# A minibinder at the surface of a Moritella porin

The target was a porin family protein from Moritella.

Target sequence: MSLKKSLVITAGLLASFTSFTSAASNVSLAFNNDNIVLGYDVEMQEALKIKGDFLQTIDNGYTVDTGLYAFQDAGATFFELGAKAMRMDNDNGDGYALAFGGLGGLRLTEEFSLEAEFHYSPEILAFGDTENYSQWVFRASYALIPTATLFAEYNYTTVEYEKMPEERLTSDFLFGLAWVF

Starting binder sequence: SKIIALMFEFFEAYQEVVEYEFAPGLVIEYSPDMSEEEKEAVRRRLRRRFARDLRGFLRRLAAAL

Structure prediction before any mutation:
């Protein structure tokens, strides 16, 4: 399936999904030279959201995740705590994992916010070729208009694979757009 | 809120499996020189307990909605 066809299909599915919710939600697209990430964040009710990402890496496979998060918004600050299920399929191996994590954020102005996010999967919750997983994400966001936000993010990921002699470390900068609907 | 409280309660089940990874003697009677079969049996037991706790969490979450 070509990248353009995948993006159109994903956008159509996400648009259809928004017809079922009564709460604020967003979809996002982020990229750099090697990666494209499609994401969603759906508020199910005041303190519960579902979030997920599909990451495609040029010539190295993909990662898909989805999770449930309790969240609290205190105006200048906001927090999330929850768990996500992950599927990884790449040149180092393939597997599944369940990771717990959280996110904290600061709204420095009406338009500008900063976020930090961390997830971890211990070996006992990592299956297949994966033996653990951890990731930090740092994001700076700027709301262009109430429904559209630009962001830049840095992620720092470590994964231990069964057949690899050492932990694999990656870091990526991505730029993206989130659409609130 | 109820959802935040439920998430903290479920975090305790997650904490058990993290403690097993870093300090297994705190979670169970564990020896580093156990056979690989014995270690795998411990892993299966802890995974089963976690799956039970996850199912309980999801039921309670659904009831809170």
């Amino acid at each position: 399936m070509s990248l353009k066809k995948s993006l159109v299909i994903t956008a159509g599915l996400l648009a259809s999904f928004t017809s079922f919710t009564s709460a604020a939600s967003n979809v996002s697209l982020a990229f750099n030279n090697d990666n494209i990430v499609l994401g969603y964040d759906v508020e199910m009710q005041e303190a519960l959201k579902i979030k997920g990402d599909f990451l495609q890496t040029i010539d190295n496979g993909y990662t898909v995740d989805t999770g449930l998060y309790a969240f609290q918004d205190a105006g200048a600050t906001f927090f999330e705590l929850g768990a996500k299920a992950m599927r990884m399929d790449n040149d180092n191996g393939d597997g599944y994992a369940l990771a717990f994590g959280g996110l904290g954020g600061l709204r420095l102005t009406e338009e500008f916010s900063l976020e930090a996010e961390f997830h971890y999967s211990p070996e006992i919750l990592a299956f297949g070729d994966t033996e653990n997983y951890s990731q930090w994400v740092f994001r700076a966001s700027y709301a262009l208009i109430p429904t559209a936000t630009l962001f830049a993010e840095y992620n720092y990921t470590t994964v231990e694979y069964e057949k690899m002699p050492e932990e694999r470390l990656t870091s990526d900068f991505l730029f993206g757009l989130a659409w609130v609907f | 809120s109820k959802i935040i409280a439920l998430m903290f309660e479920f975090f305790e089940a997650y904490q058990e499996v993290v403690e097993y990874e870093f300090a297994p003697g705190l979670v169970i009677e564990y020896s580093p020189d156990m056979s690989e079969e014995e270690k795998e049996a411990v892993r299966r037991r802890l995974r089963r307990r976690f799956a039970r706790d996850l199912r309980g969490f999801l039921r309670r979450l659904a009831a809170a909605l």

All structures and the effects of every change were inferred from computational predictions, not measured.

## The binder's loop and the helix beside it

The first mutant carried Gly25→Glu in a binder loop, where glycine had no lasting contact with the target. Predicted affinity rose, and this mutant became the baseline, the best design so far. Glu25 made no steady contact either, although binder Met7 gained one with target Tyr69. Any benefit was probably indirect, perhaps from a less flexible loop.

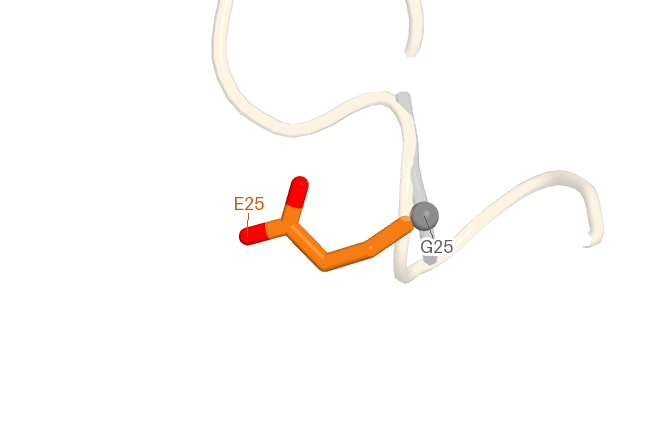
Gly25→Glu, with the old side chain gray and the new one orange; target residues, blue in close-ups, are too distant to appear here. The close-ups each come from a single predicted structure, whose polar contacts are dashed; the text goes by what most predictions agree on, which may be fewer bonds.

Val17→Leu and Ala64→Leu came together. In the first helix, Val17 had touched target Pro122, Ile124 and Leu125; in the second, Ala64 had grazed target Gln45. The modelled interaction got stronger, and both changes were kept. Leu17 lay against Ile124 and Leu125, Leu64 still only grazed Gln45, and binder Phe11 reached target Leu81. A longer side chain at 17 may suit the target's hydrophobic loop, but neither change was tested alone.

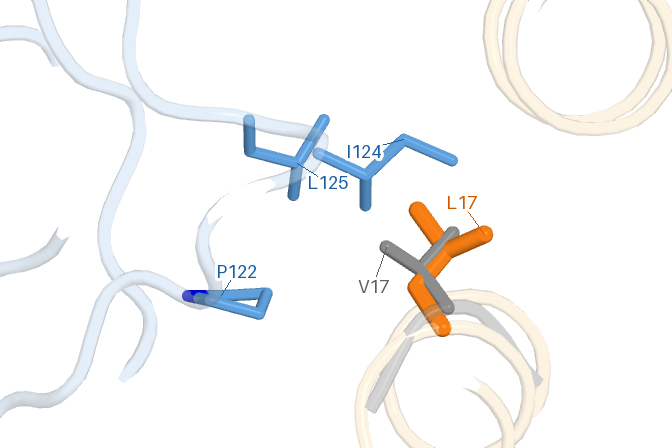
Val17→Leu beside target Pro122, Ile124 and Leu125.

Tyr20→Val replaced a first-helix ring that rested on target Ile124. Computed binding went down sharply, and the baseline stood. The mutant could not be placed on the target with confidence. Valine is short and branches near the backbone, so it may have lost reach and unsettled the helix.

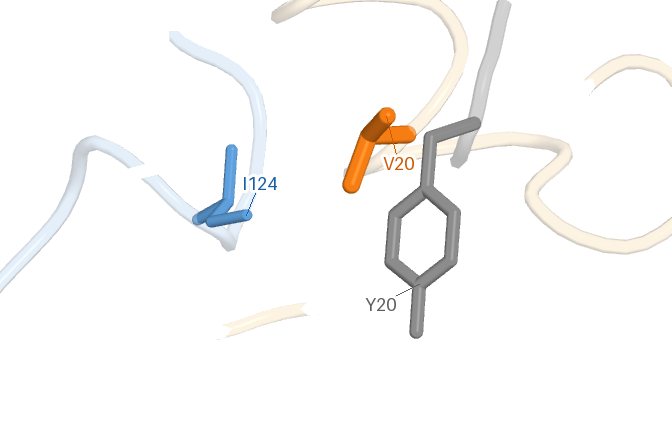
Tyr20→Val, overlaid on the baseline pose, with target Ile124.

## The two ends of the interface

Near the binder's amino terminus, Ile3→His altered a residue that touched target Gln45, Ala47, Leu48 and Ala70. The predicted effect was negative, so isoleucine stayed. His3 retained only Ala47. Binder Leu61 gained target Leu68, but binder Phe11 and Tyr20 lost Leu81 and Ile124, respectively. The polar ring probably fitted this largely nonpolar patch less well.

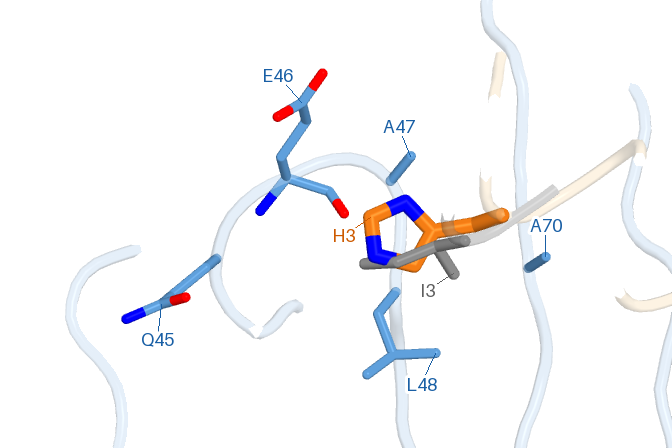
Ile3→His among target Gln45, Glu46, Ala47, Leu48 and Ala70.

Arg43→Lys exchanged positive side chains in the second helix, where arginine lay against target Ile124. Predicted affinity was about the same, and the change was not adopted. Lys43 kept that contact and formed a salt bridge with target Glu123. Exposed charges are already well solvated by water, which may explain why pairing them added little.

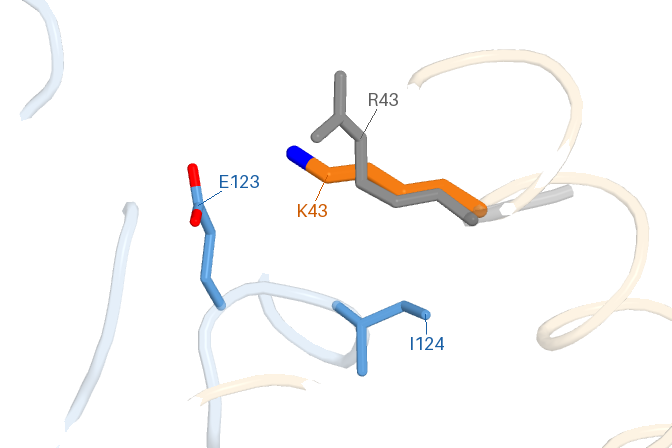
Arg43→Lys with target Glu123 and Ile124.

The next mutant combined Tyr14→Phe and Tyr20→Leu in the first helix. Tyr14 had touched target Phe100 and Pro122 and hydrogen-bonded to the backbone of Tyr120, while Tyr20 had met Ile124. The pair was predicted to weaken binding greatly and was dropped. No reliable bound arrangement emerged. Phenylalanine lacks the hydroxyl for that hydrogen bond, but replacing Tyr20 had already proved costly, so either change could have been responsible.

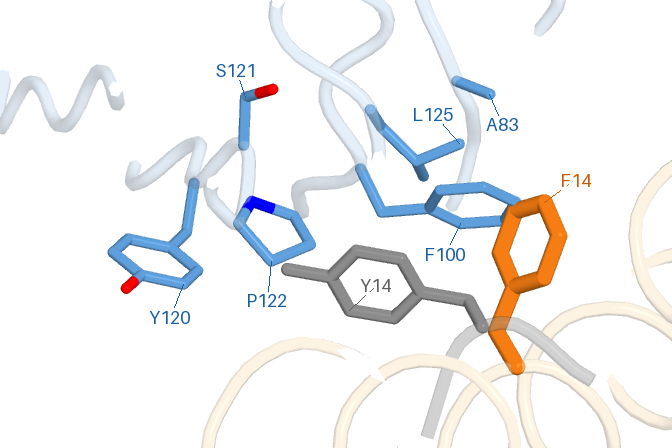
Tyr14→Phe, overlaid on the baseline pose, near target Phe100, Tyr120, Pro122 and Leu125.

Glu21→Tyr was paired with Leu64→Arg. From the first helix, Glu21 had hydrogen-bonded to target Tyr120 and the backbone of Glu123 while touching Pro122; Leu64 had only brushed Gln45. Predicted affinity fell steeply, and neither change was kept. The binder's position became uncertain. Losing the glutamate's hydrogen bonds was a plausible cause, although the arginine may have contributed.

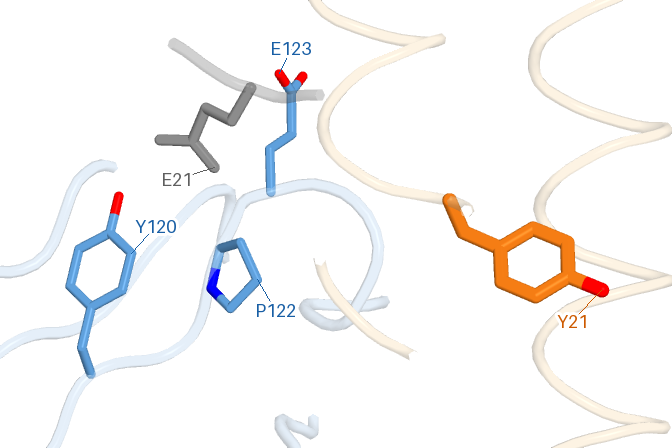
Glu21→Tyr, superimposed on the baseline pose, with target Tyr120, Pro122 and Glu123.

## The first helix across the target's strands

Ile3→Phe and Phe11→Asp changed two hydrophobic residues. Ile3 had sat among target Gln45, Ala47, Leu48 and Ala70, and Phe11 against Leu81 and Phe100. The modelled interaction got much weaker, and the baseline was retained. No well-defined complex was predicted. Burying aspartate's charge against nonpolar side chains was probably costly, though crowding by Phe3 could not be excluded.

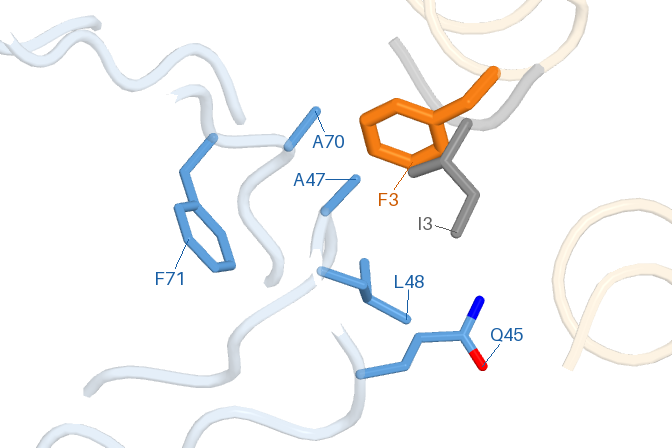
Ile3→Phe, overlaid on the baseline pose, among target Gln45, Ala47, Leu48, Ala70 and Phe71.

Phe11→Leu put a smaller hydrophobic group in place of the ring that met target Leu81 and Phe100. Computed binding went down, so phenylalanine remained. Leu11 made only marginal contact with Phe100, suggesting that this position needed reach as well as nonpolar character.

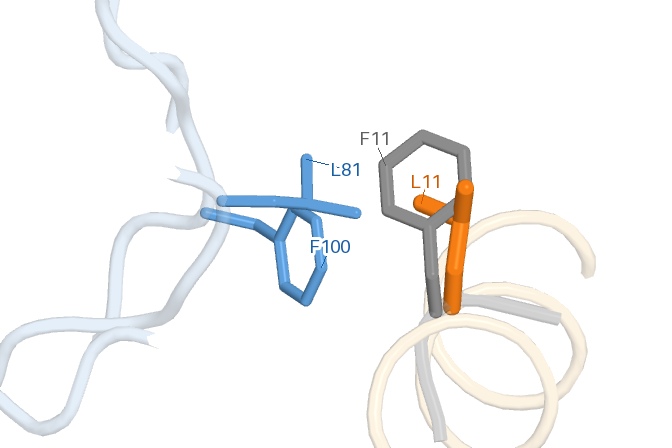
Phe11→Leu facing target Leu81 and Phe100.

One residue earlier, Phe10→Leu made the same exchange at a ring touching target Phe100. The predicted effect was positive, and Leu10 entered the baseline. It preserved the Phe100 contact, while binder Phe11 gained target Gly82 and Gly101. The smaller neighbour may have let Phe11 settle onto the strands, where glycines leave room for a flat ring.

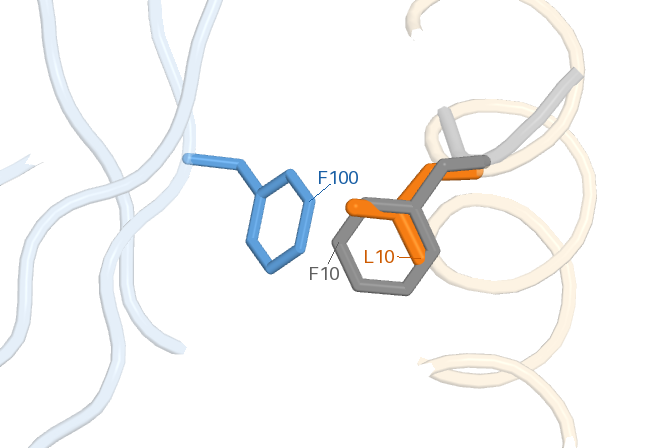
Phe10→Leu beside target Phe100.

Phe11→Ser came with Leu61→Tyr. Phe11 now covered target Leu81, Gly82, Phe100 and Gly101, and Leu61 in the second helix touched Leu48. Predicted affinity fell a long way, and both changes were discarded. The binder had no dependable placement. Serine probably left the ring's space unfilled, consistent with the leucine result at 11, but the tyrosine's share was unknown.

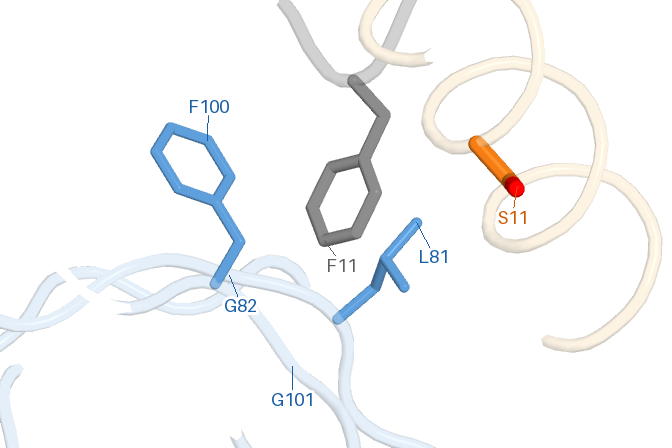
Phe11→Ser, laid over the baseline pose, with target Leu81, Gly82, Phe100 and Gly101.

Further along the first helix, Val18→Leu lengthened a side chain that touched target Tyr120. Computed binding held roughly steady, and valine stayed. Leu18 reached both Tyr120 and Pro122, while binder Arg43 lost target Ile124. The gain and loss may have offset each other.

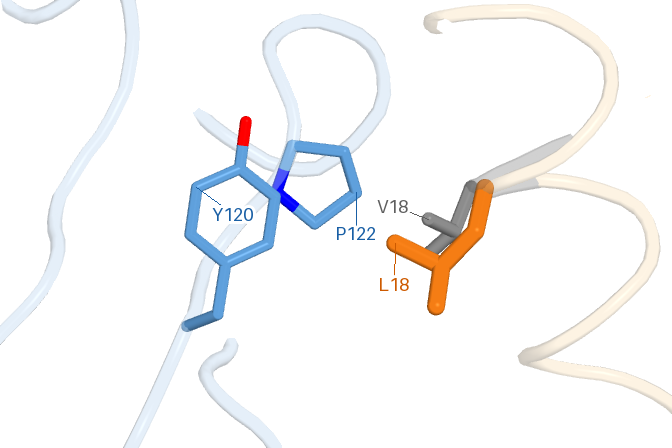
Val18→Leu next to target Tyr120 and Pro122.

Met7→Phe replaced a flexible side chain lying across target Tyr69, Ala70, Leu81 and Gly82. The predicted effect was essentially neutral, so the baseline kept methionine. Phe7 held those contacts and added Leu48 and Leu68, but binder Ile3 lost Ala70. The ring seemed to fit partly at its neighbour's expense.

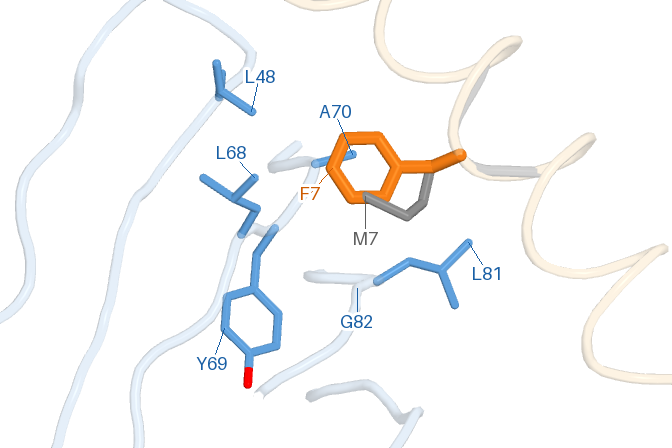
Met7→Phe among target Leu48, Leu68, Tyr69, Ala70, Leu81 and Gly82.

## Around target Tyr120 and the adjoining loop

Leu17→Phe and Glu21→Asn were made together. Leu17 had contacted target Ile124 and Leu125, and Glu21 had lain against Pro122, hydrogen-bonding to Tyr120 and the Glu123 backbone. The modelled interaction became far weaker, and the pair was set aside. The prediction gave no trustworthy binding geometry. Asparagine may have been too short for those bonds, or phenylalanine too bulky for the loop.

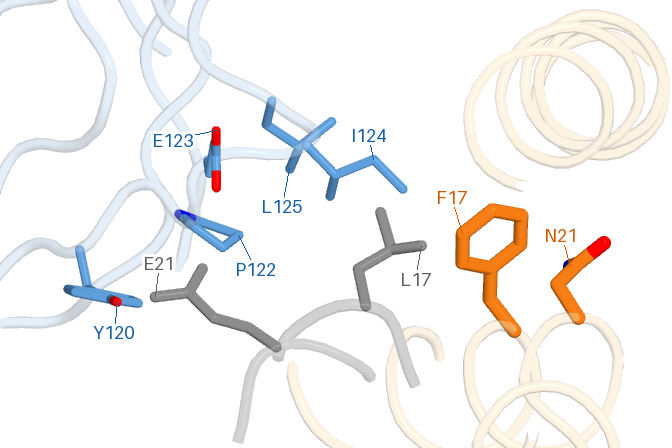
Leu17→Phe and Glu21→Asn, overlaid on the baseline pose, with target Tyr120 and Pro122 through Leu125.

Glu21→Lys, on its own, reversed the charge of the residue bonded to target Tyr120 and the Glu123 backbone. It was predicted to weaken binding and was not kept. Lys21 merely skimmed target Tyr120, Asn132 and Glu160. Lysine's charged amine cannot accept hydrogen bonds, so the site appeared to prefer an acceptor with glutamate's reach, despite the acidic residues nearby.

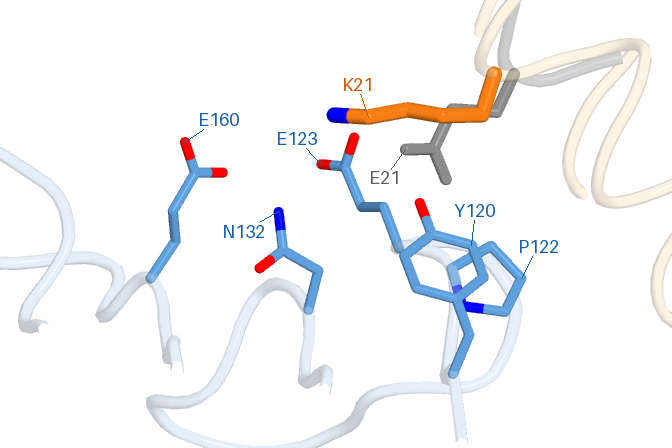
Glu21→Lys with target Tyr120, Pro122, Glu123, Asn132 and Glu160.

Tyr20→Arg changed a residue that, in this baseline, only brushed target Ile124. Predicted affinity fell, and tyrosine was retained. Arg20 touched Ile124 just as lightly, so its own contacts did not explain the result. Binder Glu21, however, now pressed against target Glu123, and repulsion between their negative charges may have mattered.

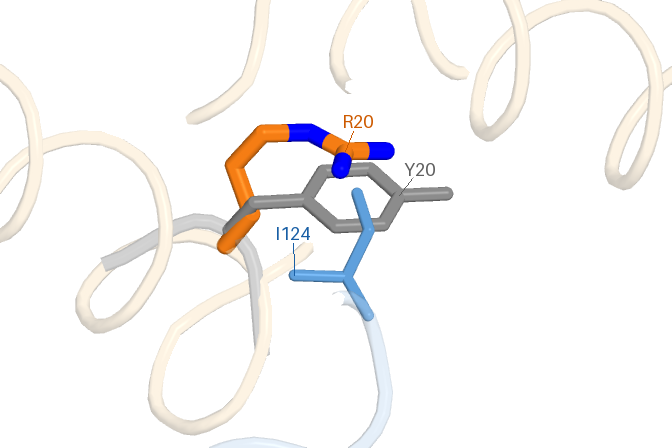
Tyr20→Arg near target Ile124.

## The patch at target Leu48 and Leu68

In the second helix, Leu58→Met altered a residue just within reach of target Leu68. The modelled interaction was about as strong as before, and leucine stayed. Met58 made fuller contact with Leu68, but exchanging similarly sized nonpolar side chains apparently mattered little here.

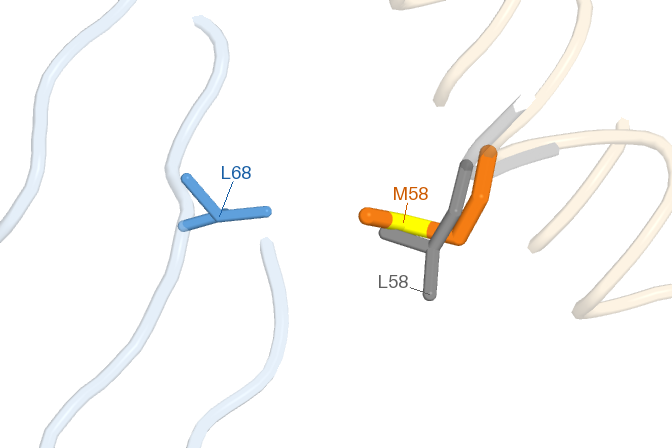
Leu58→Met beside target Leu68.

Met7→Leu was combined with Leu61→Pro. Met7 had spanned target Tyr69, Ala70, Leu81 and Gly82, and Leu61 had rested on Leu48. The predicted effect was strongly negative, and neither change was adopted. Where the binder sat was left unresolved. Proline, which lacks a backbone amide hydrogen, probably disrupted the second helix, although a poor fit of the branched Leu7 was also possible.

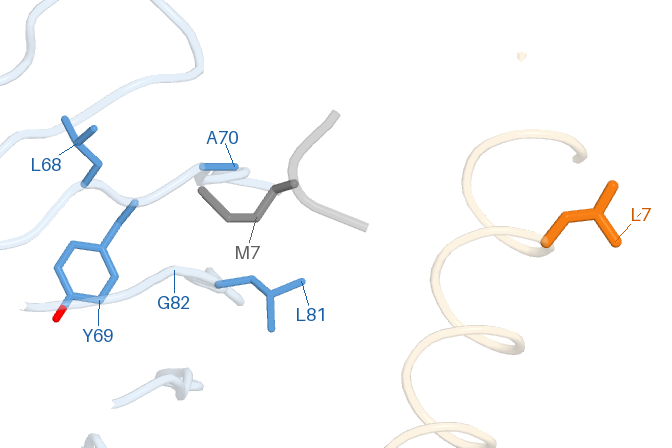
Met7→Leu, superimposed on the baseline pose, with target Leu68, Tyr69, Ala70, Leu81 and Gly82.

## The interface as a whole

The best design in the series carried Phe10→Leu, Val17→Leu, Gly25→Glu and Ala64→Leu. Its interface was confidently predicted, and its modelled interaction was much stronger than the starting binder's.

Final binder sequence: SKIIALMFELFEAYQELVEYEFAPELVIEYSPDMSEEEKEAVRRRLRRRFARDLRGFLRRLAALL

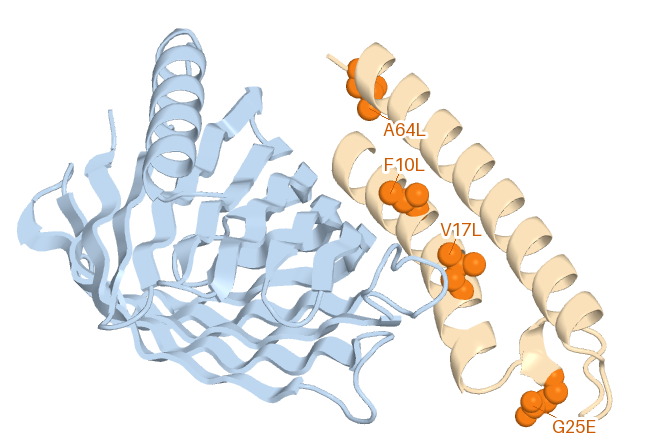
The whole final complex, with the target pale blue, the binder pale orange and side chains that differ from the start as orange spheres.

The predictions favored a hydrophobic helical face laid across the target's strands. This meant an aliphatic residue at binder position 3 near target Leu48 and Ala70, methionine or phenylalanine at 7, leucine over phenylalanine at 10, and an aromatic ring at 11 above target Leu81, Phe100 and the adjacent glycines.

Around target Tyr120 and its adjoining loop, the favored design combined nonpolar contact from binder Leu17, Val18 and Phe22 with hydrogen bonds from Tyr14 and Glu21. Tyrosine was preferred at 20 despite its light contact, and glutamate over glycine at 25. In the second helix, Leu46, Arg47 and Phe50 also met the target, but were never varied.

The predictions argued against shrinking Phe11, putting histidine at 3, replacing Tyr20 or reversing the charge at 21. Polar residues at 11 and proline at 61 also looked unfavorable, though only in paired changes. Extra contacts at 7, 18, 43 or 58 brought no clear gain in predicted affinity.